An exposed β-strand poses a chemical problem: its backbone offers hydrogen bonds, but water can satisfy them too. A binder must pair with it while also accommodating the greasy and charged side chains nearby. Our target was SecB, a protein-export chaperone from Enterobacterales, and the starting point was a 69-residue minibinder.

Target sequence: MQLIKNNSLQLEHYHFTECVVVARDVEFDDIQVEGPYPSFSNLKLNSTVNIATPEEDENPNNFLLSLDVECVPEESSSFPYVFKFRVEGIFECSFPENDTEERKRFVVSNGSTMLYGAVREVLINLTSRQKYGPVLLPTTSFANMQPAE

Starting binder: LKIETFKPSIDIKLLDDGLIKVTIKVEYFKNGKPKSSAELEEYYTEDEVKYLMKNGFTEYLDKLYAKLQ

Computed backbone of the complex, before any changes:
């Protein structure tokens, strides 16, 4: 039974505008691992989420969401890659009907999670045949990203 | 276009005394102009972090980000 249709957020289209993976010059023996993959401990992942709507639309149902995910390890780090991804998605969301800001929050949170999953898959795919082997992006959260003023 | 930008960041560092520092930041911009930002630092033992990782890391992050609100 479904009281509310489970497609209140639709990803209509997405594409990458940037997919960059560069192997660093590090020693294999220096690479810290967690299970089968290089560890993200002592690394900073930088994200940027942009949501765009038309200026003339006061109650939009269509959103352009972009996600950047970047890792540029410090020179002292033994992490084996530098990477940068940018992915853009077009989302349709019409619930709740009467609260544009809540729809926007929903798209930002859930849409970013969807796009982050796409980045994770592309990163591990691109690194799987590279010098130091595959890298798996860690779990993260995009909920509650708007700080109090 | 109306553009809103969110810059979340999480930094997890192992300190020399064995504590783990977790730093969460979010910056919010509207049409390129800064509107708000928040940062939270928390300190944990290794055992506390292992427990959180085993028992709901995503929920843990959600709670930390909620404290920024």
């Amino acid at each position: 039974m479904q009281l509310i249709k489970n497609n209140s957020l639709q990803l209509e289209h997405y594409h990458f505008t940037e997919c960059v993976v560069v192997a660093r010059d590090v020693e294999f023996d220096d690479i810290q691992v967690e299970g089968p993959y290089p560890s993200f401990s002592n690394l900073k992942l930088n994200s940027t989420v942009n949501i765009a709507t038309p200026e003339e639309d006061e109650n939009p149902n269509n959103f352009l969401l972009s996600l950047d995910v970047e890792c540029v390890p410090e020179e002292s780090s033994s992490f084996p890659y530098v990477f940068k991804f940018r992915v853009e998605g077009i989302f349709e969301c019409s619930f709740p009907e009467n609260d544009t800001e809540e729809r926007k929050r929903f798209v930002v949170s859930n849409g970013s999670t969807m796009l982050y999953g796409a980045v994770r898959e592309v990163l591990i795919n691109l690194t799987s045949r590279q010098k130091y082997g595959p890298v798996l992006l860690p779990t993260t959260s995009f909920a509650n990203m708007q700080p109090a003023e | 276009l109306k553009i809103e930008t969110f810059k979340p960041s999480i930094d997890i560092k192992l300190l020399d005394d064995g504590l783990i520092k977790v730093t969460i930041k979010v910056e919010y911009f509207k049409n390129g102009k800064p509107k708000s930002s928040a940062e939270l630092e928390e300190y944990y033992t290794e055992d506390e972090v292992k427990y959180l990782m085993k028992n709901g890391f995503t929920e843990y992050l959600d709670k930390l980000y909620a404290k920024l609100q």

Every structure and binding outcome here was predicted from a modelled interface, and none was measured. Each design was built from the best design so far and compared with it.

## Design 1: Phe6

We begin with isoleucine in place of Phe6, on the binder's first strand. Phe6 paired its backbone with the target's Val49 and nestled against Val49, Val108, Met145 and Gln146. The replacement yielded a looser predicted binder. No reliable complex emerged, perhaps because a short, branched side chain could not span that patch.

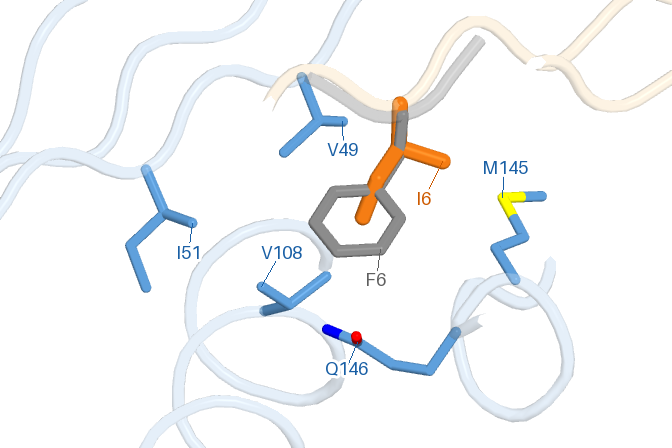
Isoleucine (orange, new) in place of Phe6 (gray, old), with target residues in blue, including Val49, Val108 and Met145. In every panel, a dashed line is a polar contact in that particular model; only those that persist from model to model count as bonds in the text.

## Design 2: Ala38

Next came tyrosine in place of Ala38, a third-strand residue with no steady hold on the target. Per the model, this probably lowered affinity. The binder's placement became uncertain, and the contacts did not say why.

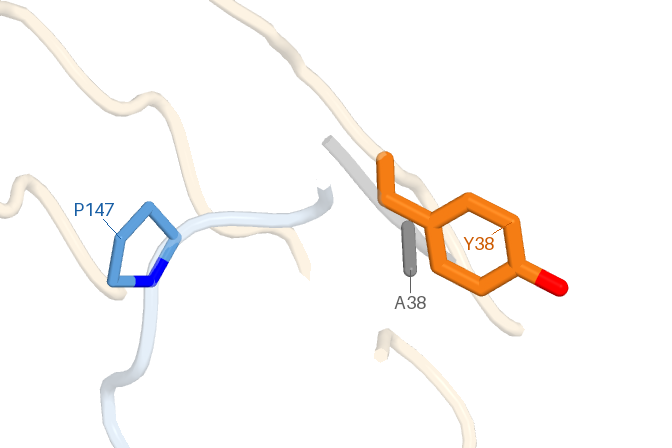
Tyrosine in place of Ala38, shown with the target's Pro147.

## Design 3: Phe6

This design put leucine in place of Phe6, the ring lying against the target's Val108 and Met145. Afterward, the binder was expected to bind more loosely. As with isoleucine, the model found no convincing arrangement, suggesting that greasiness alone was insufficient here.

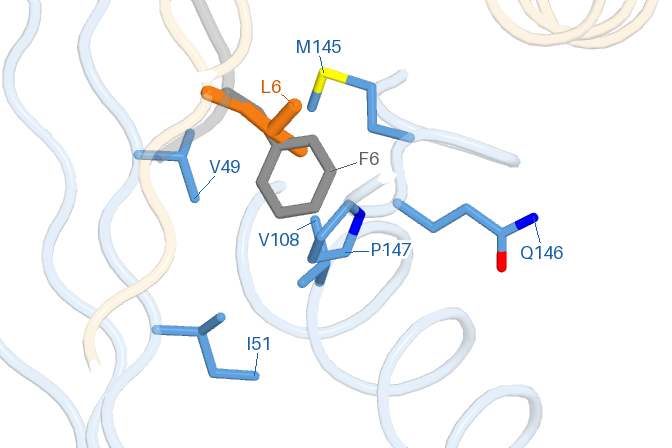
Leucine in place of Phe6, near the target's Val49, Val108, Met145 and Pro147.

## Design 4: Ile3 and Lys50

Here valine stood in place of Ile3, and tyrosine in place of Lys50. Ile3, on the first strand, grazed the target's Asn50, Ile51 and Ala52; Lys50, on the first helix, made no lasting contact. The pair yielded a far tighter predicted binder and became the best design so far.

Val3 still only grazed its neighbors, while Tyr50 settled against the target's Tyr37. The binder's Ile12 and Met53 also reached the target's Phe40 and Pro138, respectively. Added hydrophobic contact was a plausible cause, though neither replacement was tested alone.

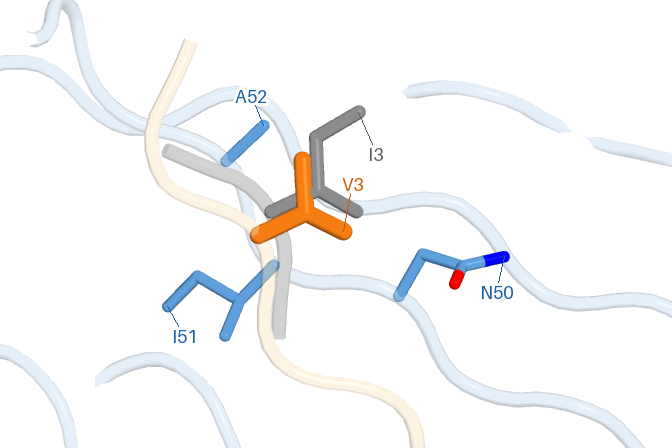
Valine in place of Ile3, beside the target's Asn50, Ile51 and Ala52.

## Design 5: Glu4 and Asp62

We then had aspartate in place of Glu4 and leucine in place of Asp62. Glu4 paired its backbone with the target's Ile51 and, close to Glu101, lay against Lys104 in a salt bridge. Asp62, on the second helix, hydrogen-bonded to the target's Asn144. The model indicated that affinity probably fell.

The shorter Asp4 kept the salt bridge but lost the packing, Leu62 found no partner, and the binder's Tyr50 left the target's Tyr37. Any of these losses could have mattered.

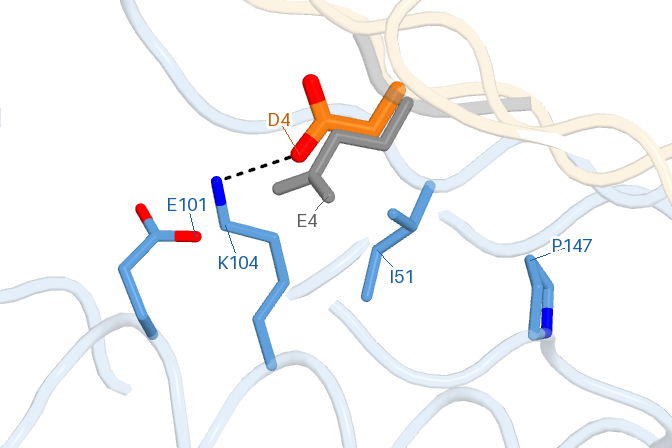
Aspartate in place of Glu4, with the target's Ile51, Glu101 and Lys104.

## Design 6: Phe6

Next was tyrosine in place of Phe6, which now touched the target's Val108, Met145, Gln146 and Pro147. After this replacement, predicted binding was about as before, and Phe6 stayed. Tyrosine kept those contacts except Gln146. Given the isoleucine and leucine results, the patch seemed to prefer a flat aromatic ring.

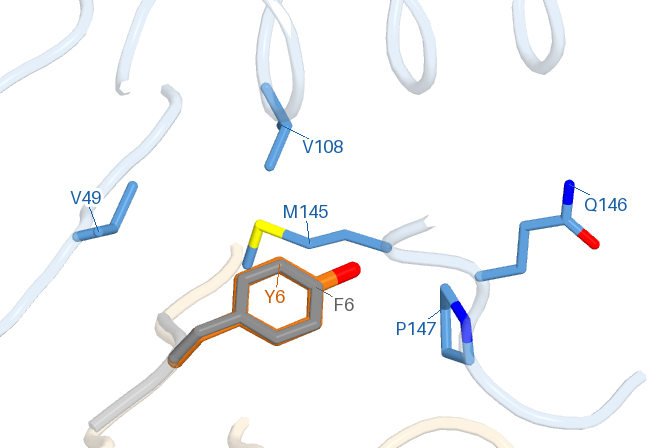
Tyrosine in place of Phe6, among the target's Val49, Val108, Met145, Gln146 and Pro147.

## Design 7: Lys2

Proline went in place of Lys2, which shared a backbone hydrogen bond with the target's Thr53 and leaned on Glu55. This gave a far looser predicted binder, with no dependable binding position. Proline lacks a backbone amide hydrogen and restricts the chain's geometry, so it may have undone this end of the strand pairing.

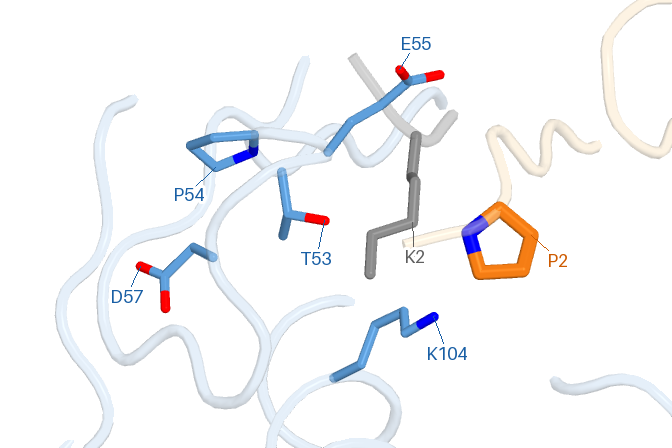
Proline in place of Lys2, laid onto the earlier design's pose, near the target's Thr53 and Glu55.

## Design 8: Ile10

This design had methionine in place of Ile10, whose backbone paired with the target's Leu45. According to the model, affinity probably dropped sharply.

Met10 kept the pairing and added packing on the target's Leu45 and Phe142. But the binder shifted, and its Asp62 and Tyr65 lost the target's Asn144. The longer side chain apparently gained local contact at the expense of the wider fit.

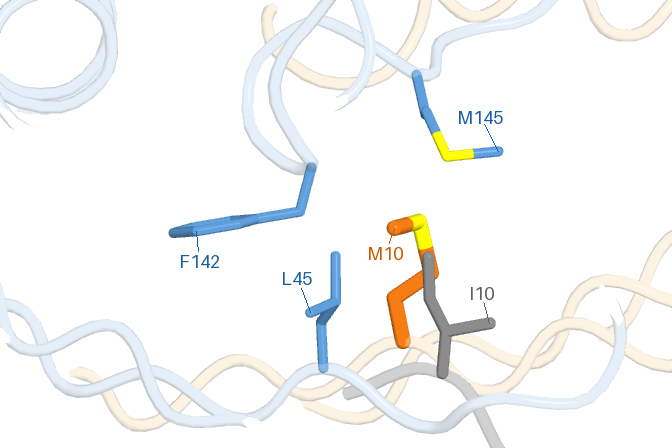
Methionine in place of Ile10, with the target's Leu45, Phe142 and Met145.

## Design 9: Lys54 and Tyr65

Now take tyrosine in place of Lys54 and leucine in place of Tyr65. Lys54, on the first helix, touched the target's Tyr37 and made a backbone hydrogen bond to Thr139. Tyr65, on the second, covered the target's Asn144 and Met145. After both replacements, the binder was expected to bind much more loosely. No trustworthy complex remained; disturbing either helix's footing could have been responsible.

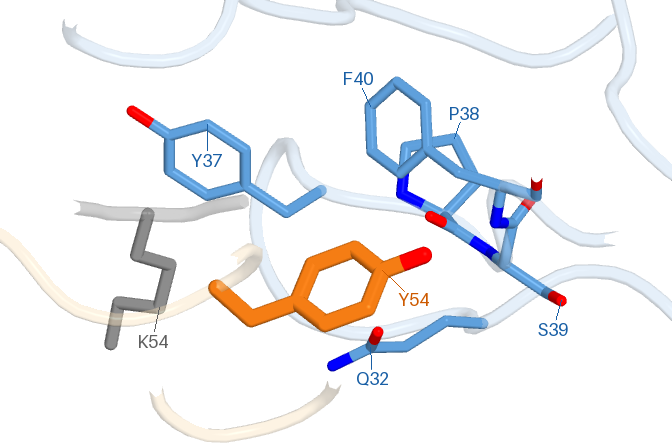
Tyrosine in place of Lys54, laid onto the earlier design's pose, near the target's Tyr37, Ser39 and Phe40.

## Design 10: Thr58

Serine went in place of Thr58, which rested on the target's Ser141 from the second helix. This yielded a binder predicted to match the best design so far, and was not kept. Ser58 hydrogen-bonded to that residue's backbone, perhaps offsetting the lost packing.

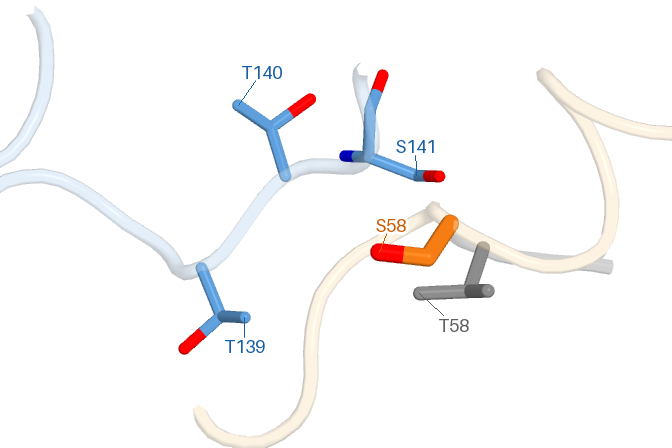
Serine in place of Thr58, beside the target's Thr139, Thr140 and Ser141.

## Design 11: Glu4 and Leu14

Next came lysine in place of Glu4, the salt-bridge partner of the target's Lys104, and aspartate in place of Leu14, which made a backbone hydrogen bond to the target's Asn42. Modelled affinity fell steeply, and the binder had no credible placement. Facing lysine with lysine may have been costly, but Asp14 could also have contributed.

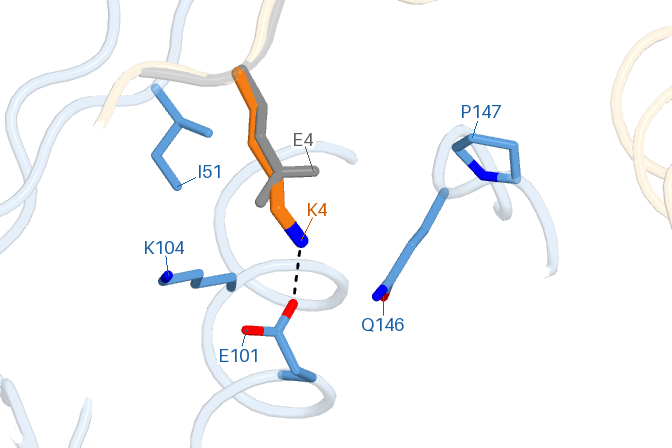
Lysine in place of Glu4, near the target's Ile51, Glu101 and Lys104.

## Design 12: Pro8

Here glutamine stood in place of Pro8, a first-strand residue that paired with the target's Ser47 and touched Ser47 and Met145. After this replacement, the binder was predicted to bind tighter, and it became the best design so far.

Gln8 kept Ser47 but left Met145. The binder's Asp11, Tyr28 and Met53 gained the target's Lys44, Ala148 and Leu45, respectively, while some other contacts lapsed. Removing proline may have let the strand settle more naturally.

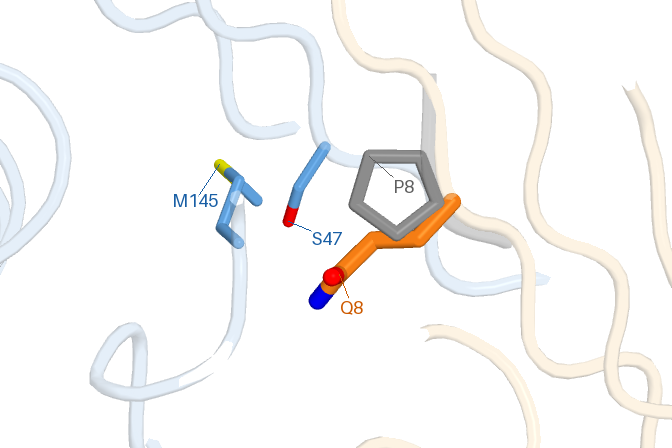
Glutamine in place of Pro8, with the target's Ser47 and Met145.

## Design 13: Met53 and Asp62

We then had lysine in place of Met53 and leucine in place of Asp62. Met53, on the first helix, lay against the target's Phe40, Leu45 and Pro138, while Asp62 hydrogen-bonded to the target's Asn144. Together they produced a far looser predicted binder.

The binder moved, with Lys53 forming a salt bridge to the target's Glu34 and Leu62 meeting the target's Thr139. A charge plausibly suited the hydrophobic cluster poorly, although the lost Asp62 hydrogen bond clouded the attribution.

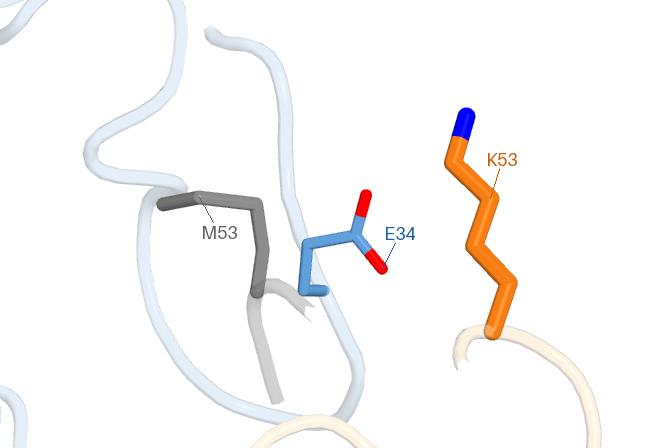
Lysine in place of Met53, with the old binder laid onto the new pose, near the target's Glu34.

## Design 14: Ile12

Phenylalanine went in place of Ile12, which touched the target's Phe40 and paired its backbone with Asn42 and Leu43. Per the model, affinity probably did not change, and the design was set aside. The ring added the target's Ser41, Leu43 and Leu45, but the binder's Met53 lost Leu45, perhaps making this an even trade.

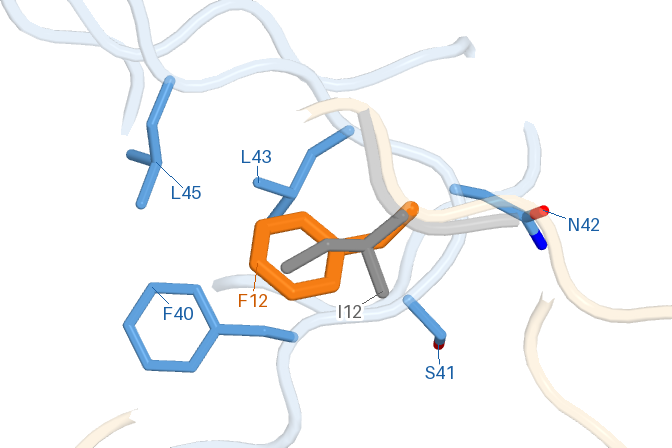
Phenylalanine in place of Ile12, alongside the target's Phe40 through Leu43 and Leu45.

## Design 15: Gln69

At the binder's tail, glutamate went in place of Gln69, which touched the target's Gln146. Afterward, the binder was expected to bind as before, so Gln69 remained. Glu69 merely brushed the target's Ala148 and Glu149, suggesting that this position contributed little.

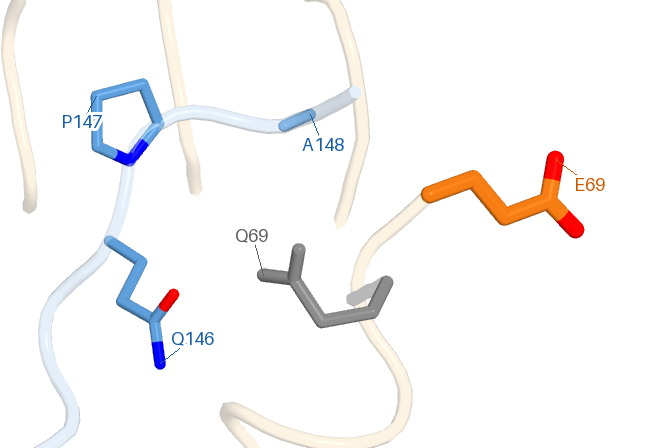
Glutamate in place of Gln69, near the target's Gln146, Pro147 and Ala148.

## Design 16: Met53

Next was leucine in place of Met53, the neighbor of the target's Phe40, Leu45 and Pro138. This yielded an equivalent predicted binder and was not adopted. Leu53 gave up Leu45 but held the others, so another hydrophobic side chain evidently could serve.

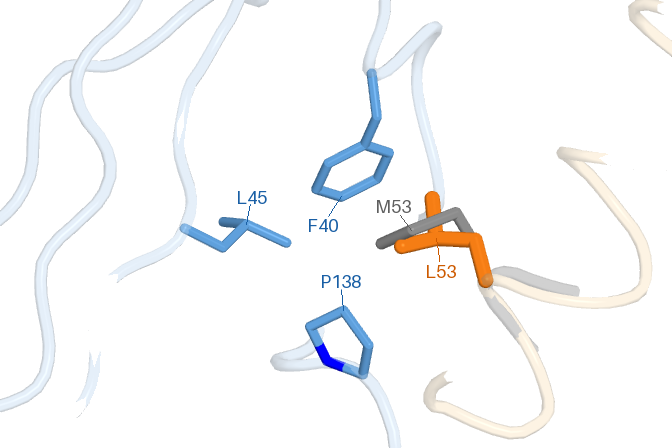
Leucine in place of Met53, with the target's Phe40, Leu45 and Pro138.

## Design 17: Phe6 and Lys7

This design exchanged neighbors: lysine in place of Phe6, and phenylalanine in place of Lys7. Phe6 occupied the target's Val108 and Met145 patch, and Lys7 lay on the target's Thr48. The model pointed to much lower affinity and offered no firm complex. Adjacent strand residues face opposite ways, so the swap probably turned a charge toward the patch and the ring away.

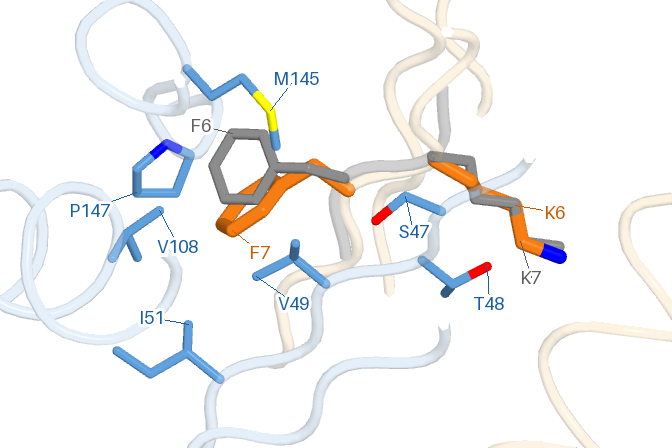
Lysine in place of Phe6 and phenylalanine in place of Lys7, near the target's Thr48, Val49, Val108 and Met145.

## Design 18: Lys13 and Leu68

Here methionine stood in place of Lys13, which formed a salt bridge with the target's Glu74, and isoleucine in place of Leu68, which skimmed the target's Ala148. After these replacements, predicted binding was about the same, and neither was kept. Met13 made only glancing contact and Ile68 nothing steady, so the salt bridge appeared dispensable.

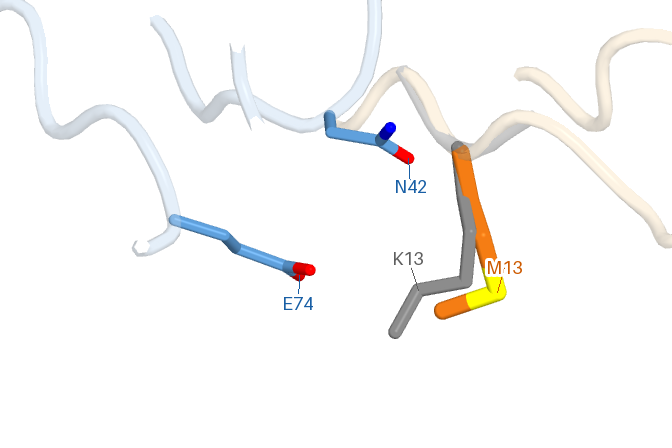
Methionine in place of Lys13, near the target's Asn42 and Glu74.

## Design 19: Ile12 and Leu61

Phenylalanine went in place of both Ile12, beside the target's Phe40, and Leu61, a second-helix residue that hardly reached the target's Thr140. The combination yielded a tighter predicted binder and was kept.

Phe12 spread across the target's Phe40, Ser41, Leu43 and Leu45, and Phe61 rested on Thr140. The binder's Gln8 now hydrogen-bonded to the target's Thr140 and Ser141 backbone and touched Met145. Since Phe12 alone had been neutral, Phe61 seemed to make the difference, either by itself or in cooperation with Phe12.

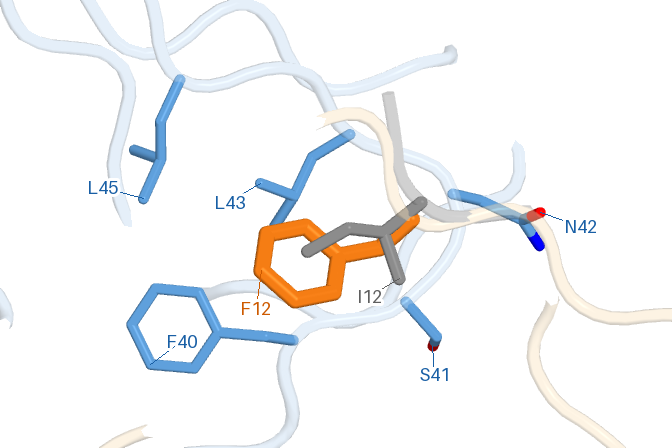
Phenylalanine in place of Ile12, with the target's Phe40, Ser41, Asn42, Leu43 and Leu45.

## What the predictions favored

Design 19 was the best overall, carrying Val3, Gln8, Phe12, Tyr50 and Phe61. Its modelled interface was confident, and its predicted binding far exceeded that of the starting binder.

Final binder: LKVETFKQSIDFKLLDDGLIKVTIKVEYFKNGKPKSSAELEEYYTEDEVYYLMKNGFTEYFDKLYAKLQ

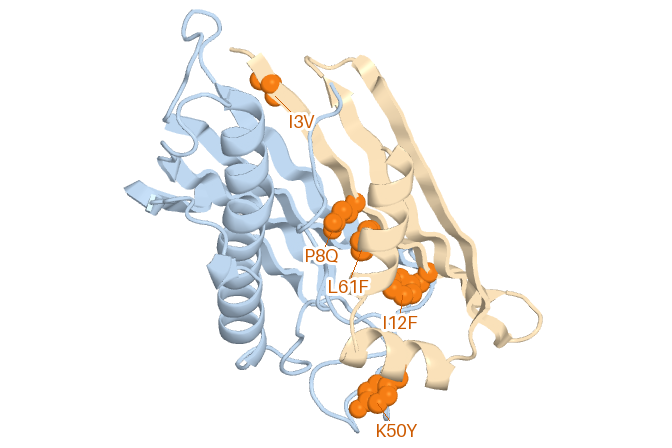
The final complex, with the target in pale blue, the binder in pale orange and side chains that differ from the start as orange spheres.

The predictions favored a first strand paired along the target from Asn42 to Thr53. On that binder strand, they favored an aromatic ring at position 6, glutamine over proline at 8, isoleucine over methionine at 10, and a hydrophobic residue at 12. Glutamate at 4, facing the target's Lys104, was also preferred, though only paired replacements tested it.

On the binder's helices, the favored arrangement had tyrosine at 50 against the target's Tyr37, methionine or leucine at 53 against Phe40 and Pro138, and phenylalanine at 61 against Thr140. It retained the binder's Lys54, along with Asp62 and Tyr65 beside the target's Asn144. Binder positions 13, 58, 68 and 69 tolerated the replacements tried.

The predictions argued against proline at binder position 2, aliphatic side chains at 6 and tyrosine at 38. Less directly, they discouraged lysine at 4, 6 or 53, and any added contact that displaced the rest of the binder.